Fitting a minibinder to a DUF3126 family protein

A phenylalanine sits on a beta strand of this target, an aromatic ring with an aspartate and a glutamate just before it in the chain. More acidic residues line the neighbouring loops and a short helix. The target is a DUF3126 family protein from Candidatus Puniceispirillum sp., possibly just one domain of it, and the binder is a 91-residue miniprotein. Every structure and every effect on binding described here is predicted by computer, and none has been measured.

Target sequence: MNASETAKVQRYLRQRFGNNKLSIARRENKEDSADLMLEDEFIGVVFQDNEDGETCYHVQISILEEDLEDIV

Starting binder: QSVLDRALEVFEEFARIFRSLGIEATVTREESGSVTRDTLAYIDPKTGRRIEYEGTVDISLSEEEKERRLALAIRGLKRFLAIALFAKRNQ

Backbone model:
């Protein structure tokens, strides 16, 4: 994902979920994926899917049982 | 020192877990000034995509904050493993 694509997806997620603390950490290498962050915490991955000339973005978030224990 | 050694050991342990599940995985370490960056990468078996998780430690931080960063990295690696296992189960 390039810088422009990353910025657009980040803006969409922040707006859709109403949370400006969400961010996408892009890497310098030619990676298909980037980290979805909530402040300084890694919560999942975002990756670009270009199959068959169509572009979409997938977000995968994993919630551990220990994450649920942290909720009051 | 021990936080940096422990961080690399944890990343390598998770890489070994990925490999034991048949998932190609690598660990790399990069250093820039006081910041060390460890990266675990795997190849998604369904799509062939390279997927990376990165953890960083700034050795200039207090021992307490370095321990917090390590705890966050361990939790992140568990989430990263869960993502990979979900993809594998749906093959």
């Amino acid at each position: 994902m390039n810088a422009s694509e990353t910025a657009k997806v980040q803006r969409y997620l922040r707006q859709r979920f109403g949370n400006n603390k969400l961010s996408i950490a892009r890497r310098e290498n030619k990676e298909d994926s980037a980290d979805l962050m909530l402040e300084d915490e890694f919560i999942g991955v975002v990756f670009q899917d270009n199959e068959d000339g169509e572009t979409c973005y997938h977000v995968q978030i994993s919630i551990l049982e220990e994450d649920l224990e942290d909720i009051v | 020192q021990s936080v940096l050694d422990r961080a690399l050991e944890v990343f390598e342990e998770f890489a070994r877990i990925f490999r034991s599940l048949g998932i190609e995985a690598t660990v790399t370490r990069e250093e820039s000034g006081s910041v060390t960056r460890d990266t675990l990468a795997y190849i998604d078996p369904k799509t062939g995509r390279r997927i990376e998780y990165e953890g960083t430690v700034d050795i200039s931080l207090s021992e307490e904050e370095k321990e917090r960063r390590l705890a966050l990295a361990i939790r992140g690696l568990k989430r990263f493993l869960a993502i990979a296992l979900f993809a594998k189960r749906n093959q």

The ring belongs to the target's Phe42. In the starting model, the binder meets the site with its third strand and its second helix. The strand lays Tyr53 against Phe42 and reaches the target's Arg27, Glu31 and Asp32. The helix presents Arg68, Arg69, Arg75, Lys78 and Arg79 to the target's Asp40, Glu41, Glu66, Asp67 and Asp70. All mutations are in the binder, and each variant is built from and compared with the parent, the best design up to that point.

1. The mutation p.Arg75Phe is expected to reduce affinity. In the parent, this helix arginine packs against the target's Leu64 and Glu66 and forms salt bridges with Glu66, Asp67 and Asp70. Phenylalanine has no charge to offer that cluster. The binder settles into a different pose, with the new ring on target Phe42, and that contact apparently does not repay the loss.

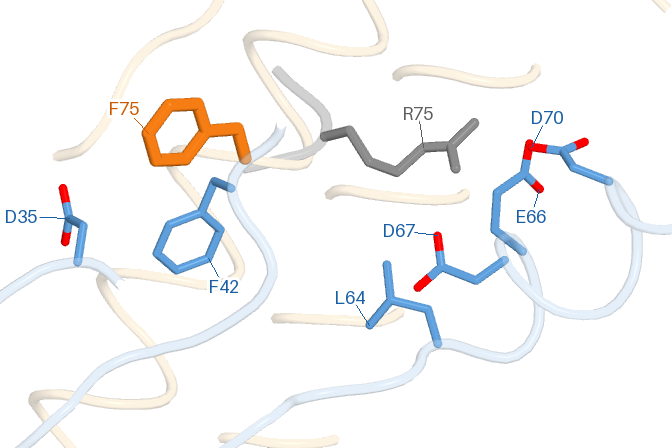
The site of p.Arg75Phe, with the old side chain in gray, the new one in orange and target residues, including Phe42, Glu66, Asp67 and Asp70, in blue. Dashes in these pictures mark polar contacts in a single prediction; the description keeps to bonds found in a majority of the models.

2. With p.Arg49His and p.Arg79Leu together, the design is far less likely to bind, by the model. The parent's Arg49, on the third strand, pairs with target Asp32. Its Arg79, on the helix, bridges to target Glu41 and Asp67, hydrogen bonds to the Phe42 backbone, and packs against Phe42, Ile43, Ser62 and Leu64. Leucine can make none of those polar bonds, and histidine is short and mostly uncharged. No reliable pose emerges, and the damage cannot be divided between the two mutations.

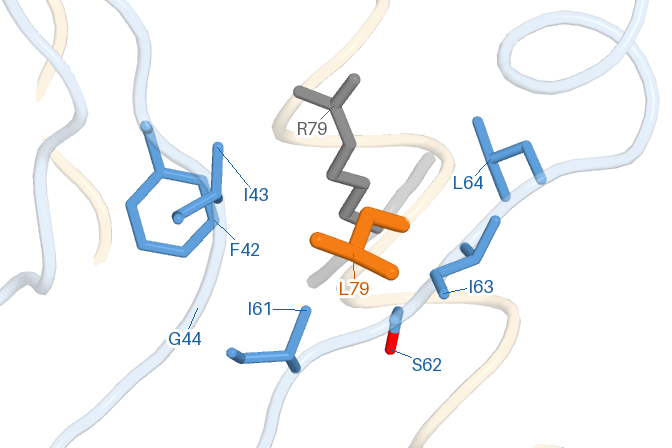
A view of p.Arg79Leu near target Phe42, Ile43, Ser62 and Leu64, with the variant laid onto the parent's pose.

3. Combining p.Arg79His with p.Ala82Asn is expected to hurt badly. The binder's Ala82, about a turn along the helix from Arg79, only grazes target Ser62 in the parent. Once again the model cannot place the binder with confidence. Histidine can form hydrogen bonds but lacks arginine's reach and steady charge, so the loss of Arg79 is the natural suspect, although the asparagine may contribute.

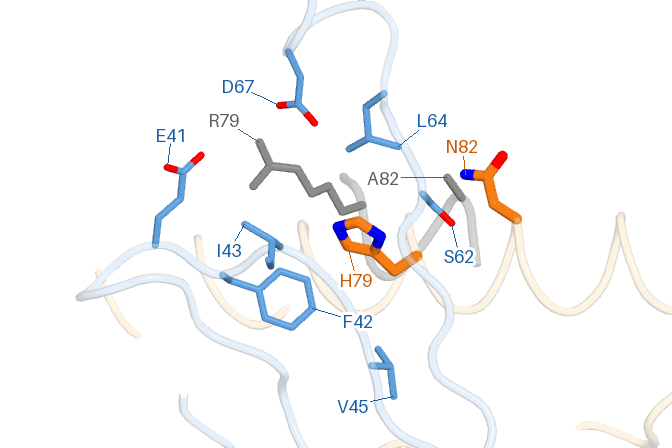
The positions of p.Arg79His and p.Ala82Asn, with target Glu41, Phe42, Ser62 and Asp67.

4. The pair p.Arg68Tyr and p.Arg75Tyr makes binding less likely in the model. The binder's Arg68 had a salt bridge to target Asp40, which Tyr68 merely brushes. Tyr75 still rests against target Leu64 and Glu66, but the ionic links to the acidic helix are gone. Keeping the packing while giving up the charges seems a poor trade here.

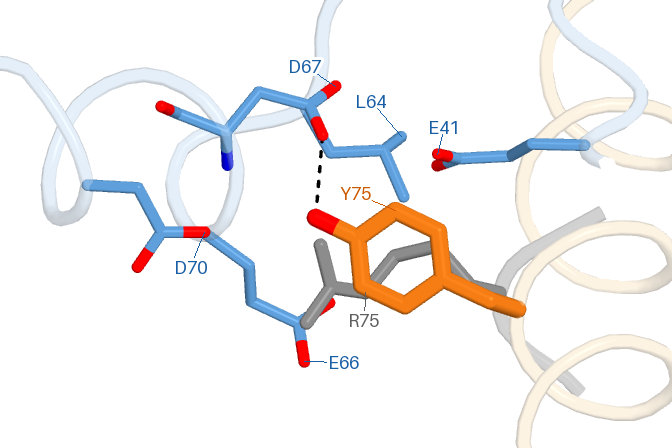
A close-up of p.Arg75Tyr beside target Leu64, Glu66, Asp67 and Asp70.

5. Predicted affinity falls with p.Leu72Phe and p.Arg75Gln. The binder's Leu72 lay against target Glu41, and the larger Phe72 reaches Asp40 as well. Gln75 hydrogen bonds to target Glu66 and Asp67, while binder Ile51 picks up a contact with target Phe47. Neutral hydrogen bonds may be a weak substitute for salt bridges, though an aromatic ring pressed against acidic residues could also be a cost.

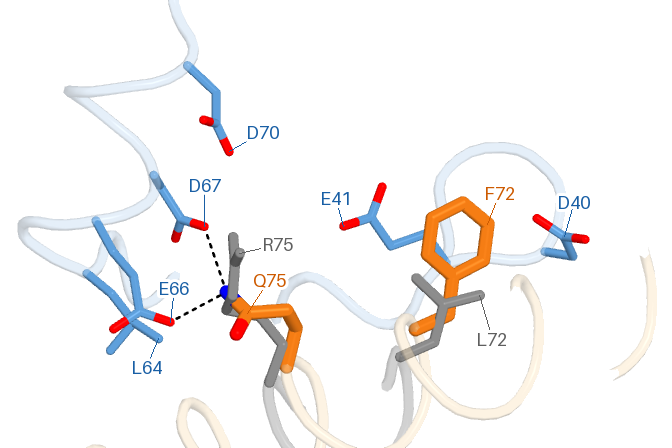
The mutations p.Leu72Phe and p.Arg75Gln among target Asp40, Glu41, Glu66 and Asp67.

6. A variant carrying p.Glu52Val and p.Arg79Leu is less likely to bind, by the model. The parent's Glu52, on the third strand, sits close to target Glu31, like charge against like. Valine removes that repulsion but finds no lasting partner. Neither does Leu79, and binder Arg75 loses its hold on target Leu64 and Glu66. This suggests that Arg79 helps seat the surrounding helix, though it is again not changed alone.

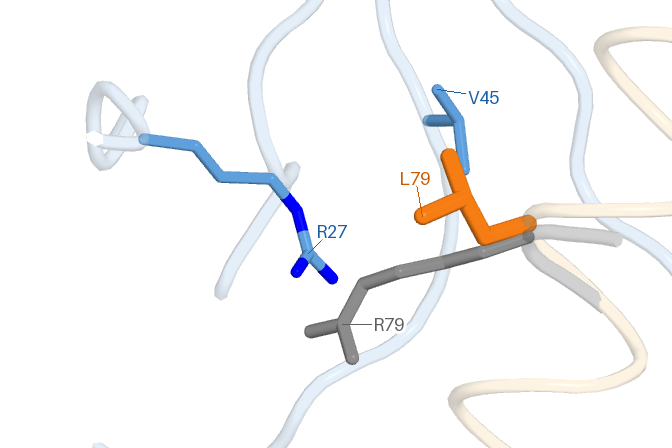
A view of p.Arg79Leu with target Arg27 and Val45, the parent laid onto the variant's pose.

7. Together, p.Arg75Ile and p.Ile83Leu leave predicted affinity about where it was. The pose changes: Ile75 lies on target Phe42, away from the acidic cluster, and Leu83 packs against target Phe47 where Ile83 met Val45. A more hydrophobic arrangement may be compensating for the lost salt bridges. Arg75 can therefore be replaced in some settings, but with no gain here, the starting design remains the parent.

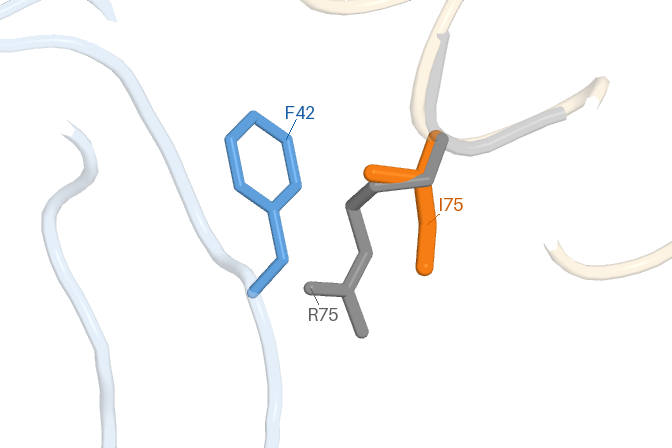
The site of p.Arg75Ile beside target Phe42, with the parent laid onto the variant's pose.

8. The single mutation p.Arg50Leu is expected to make little difference. In the parent, this strand arginine only skims target Glu31, and leucine has a similarly faint contact with Asn29. Neither side chain appears to do much in this pose, and the mutation is not kept.

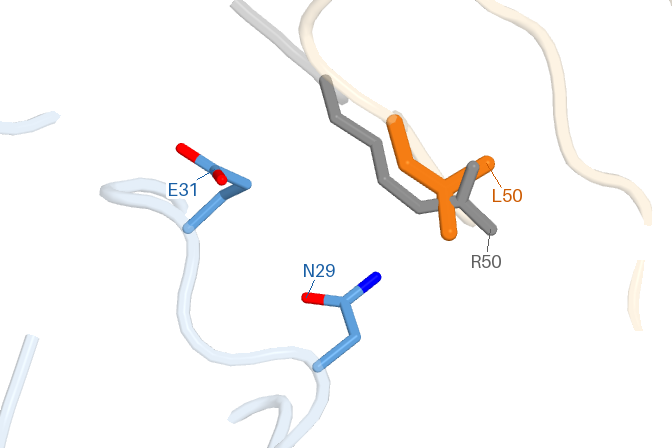
A close-up of p.Arg50Leu near target Asn29 and Glu31.

9. The pair p.Glu52Asp and p.Tyr53Phe is expected to enhance affinity. Asp52, one carbon shorter than glutamate, no longer crowds target Glu31 and forms a salt bridge with target Arg27. Phe53 sheds a hydroxyl and keeps the packing on target Phe42. Exchanging a repulsion for an attraction is the more visible explanation, but the two mutations are not separated. Both pass into the new parent.

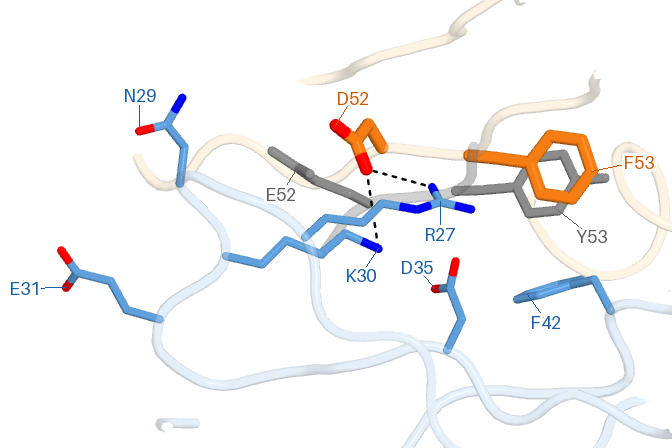
The mutations p.Glu52Asp and p.Tyr53Phe, with target Arg27, Glu31 and Phe42.

10. With p.Arg37Ile, the design is more likely to bind, by the model. This position, on the binder's second strand, has no steady contact with the target before or after. The gains appear on the third strand: Arg49 packs on target Phe47 and hydrogen bonds to the Gln48 backbone, and the backbone of Arg50 bonds to target Ser33. Isoleucine suits beta strands and might steady the binder's sheet, but the contacts do not reveal the cause. This variant becomes the parent.

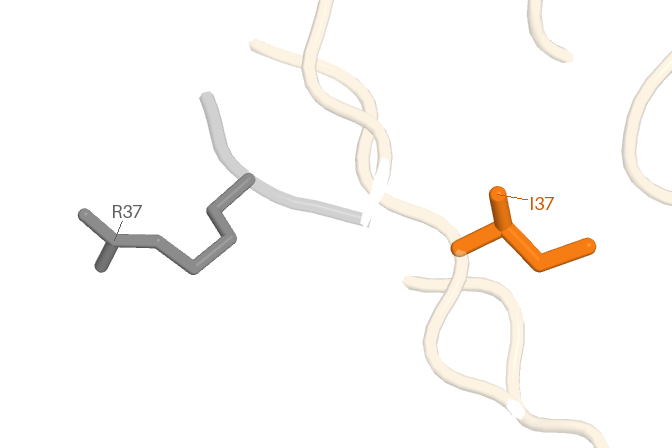
The site of p.Arg37Ile, with the parent laid onto the variant's pose and no target residue near enough to draw.

11. Introducing p.Glu12Leu and p.Asp52Glu is expected to hurt. Position 12, on the binder's first helix, stays out of steady contact. The restored Glu52 keeps the salt bridge to target Arg27 but again presses against target Glu31. Along the same strand, binder Arg49, Arg50 and Ile51 lose contacts with target Phe47, Ser33 and Val45, respectively. This fits a preference for a shorter side chain at 52, although Leu12 could act indirectly.

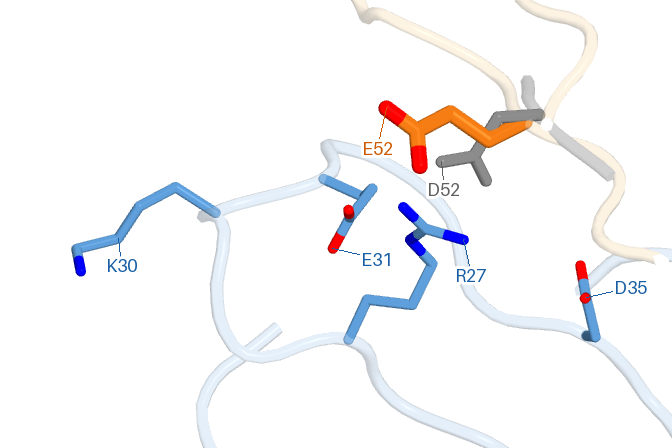
A close-up of p.Asp52Glu with target Arg27, Lys30, Glu31 and Asp35.

12. The mutation p.Gly76Ala lowers predicted affinity. The parent's Gly76, on the second helix, hardly reaches target Phe42, and alanine's methyl group packs against the ring. Elsewhere, binder Arg49 and Arg69 lose their hydrogen bonds to the backbone of target Gln48 and Asp40, and Leu72 leaves Asp40. In this parent, the extra bulk may shift the binder enough to cost more than it gains.

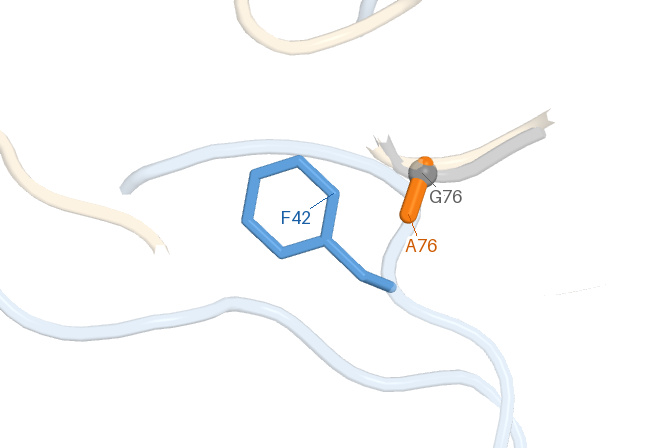
The mutation p.Gly76Ala beside target Phe42.

13. By the model, p.Arg68Ser makes the design less likely to bind. Serine is too short to reach target Asp40, so the salt bridge disappears, along with the bond from binder Arg69 to the Asp40 backbone. Further along the helix, Arg79 gains packing on target Glu41, and Phe80 and Ile83 on Phe42, yet this is not enough. As with the earlier tyrosine, the result suggests that position 68 needs a charge that can reach Asp40.

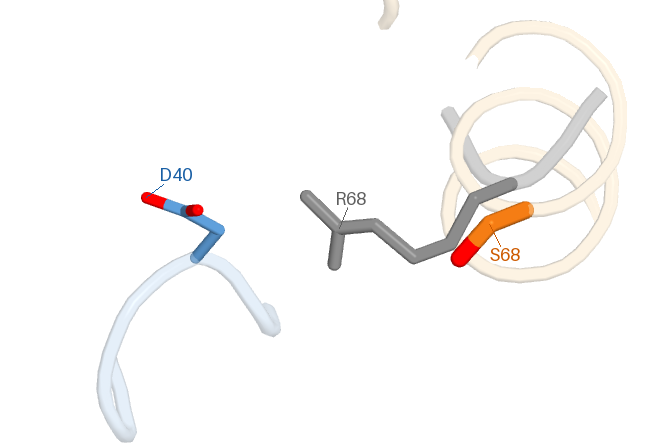
A close-up of p.Arg68Ser and target Asp40.

14. The combination of p.Glu54Gln and p.Phe80Tyr is expected to reduce affinity. Glu54, on the binder's third strand, had a salt bridge with target Arg27, which the neutral glutamine only brushes. Position 80 makes faint contact with target Phe42 with either ring, and binder Leu72 slips off target Asp40. The lost charge pair is the likelier cause, though the new hydroxyl cannot be ruled out.

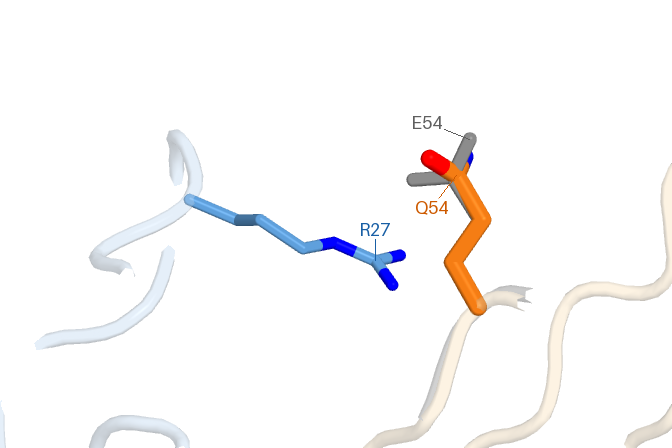
The mutation p.Glu54Gln next to target Arg27.

15. Pairing p.Gly76Ala with p.Ala87Leu is expected to help. Ala76 again packs on target Phe42. Near the end of the helix, where Ala87 had no lasting contact, leucine reaches target Phe47 and Gln60. The third strand also rearranges: Arg49 and Arg50 form salt bridges with target Asp49 and Asp32, while its Arg50, Ile51 and Asp52 give up some contacts with target Ser33, Val45 and Arg27. Because p.Gly76Ala alone is unfavorable in this same parent, Leu87 makes the difference, probably by extending the hydrophobic contact. Whether it needs Ala76 is untested, and both are carried forward.

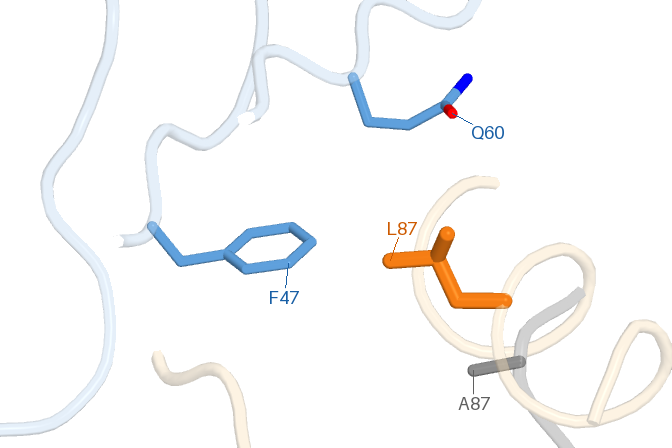
A close-up of p.Ala87Leu with target Phe47 and Gln60.

16. With p.Asp52Asn, predicted affinity is essentially unchanged. The parent's Asp52 has a salt bridge with target Arg27 but also lies near the like-charged Asp32. Asparagine gives up both the attraction and the repulsion, keeps the backbone hydrogen bonds to target Arg27 and Ser33, and bonds to Asp32 and Ser33 with its side chain. The effects seem to cancel, suggesting that size and hydrogen bonding matter here more than charge. The parent keeps its aspartate.

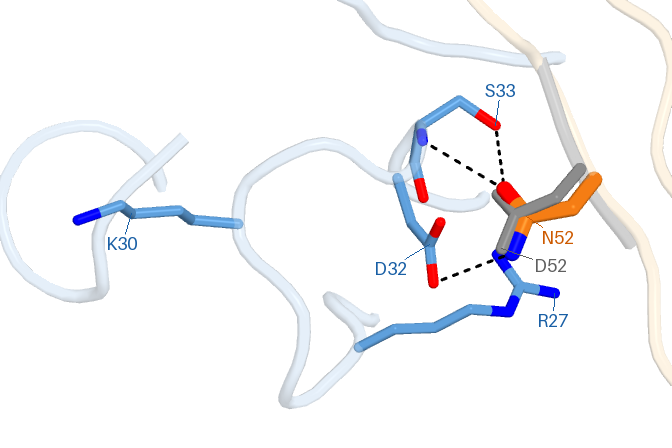
The mutation p.Asp52Asn among target Arg27, Lys30, Asp32 and Ser33.

The best design overall is variant 15, which carries p.Arg37Ile, p.Glu52Asp, p.Tyr53Phe, p.Gly76Ala and p.Ala87Leu. By the model, it is far more likely to bind than the starting design, and its interface is predicted with confidence.

Final binder: QSVLDRALEVFEEFARIFRSLGIEATVTREESGSVTIDTLAYIDPKTGRRIDFEGTVDISLSEEEKERRLALAIRALKRFLAIALFLKRNQ

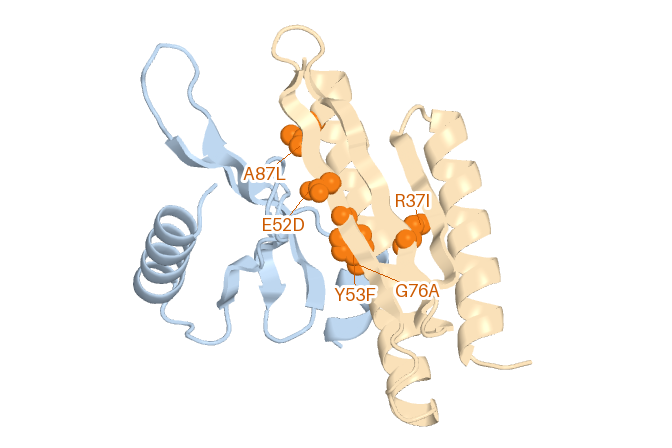
The whole final complex, with the target in pale blue, the binder in pale orange and the side chains that differ from the start as orange spheres.

For this target, the predictions favor a binder helix with long, positive side chains facing the acidic residues. Arg79 appears central, linking target Glu41 and Asp67 with the backbone around Phe42; every variant without it fares worse, though each carries a second mutation. Arg68 serves target Asp40, and Arg75 serves Glu66, Asp67 and Asp70. Neutral replacements at these positions are best avoided, since the only one that breaks even comes with another mutation and a different pose.

Next to those charges, the models favor hydrophobic cover for the target's strands. Binder Phe53, Ala76, Phe80 and Ile83 gather around target Phe42, and Leu87 extends the patch to Phe47 and Gln60. Added packing is not sufficient in itself, as Ala76 without Leu87 shows.

On the binder's third strand, the predictions favor a short polar residue at 52, either aspartate or asparagine, and appear to prefer glutamate at 54, near target Arg27. A longer acid at 52, which runs into target Glu31, is one to avoid. Behind the interface, isoleucine is favored over arginine at 37, even though neither makes steady contact with the target.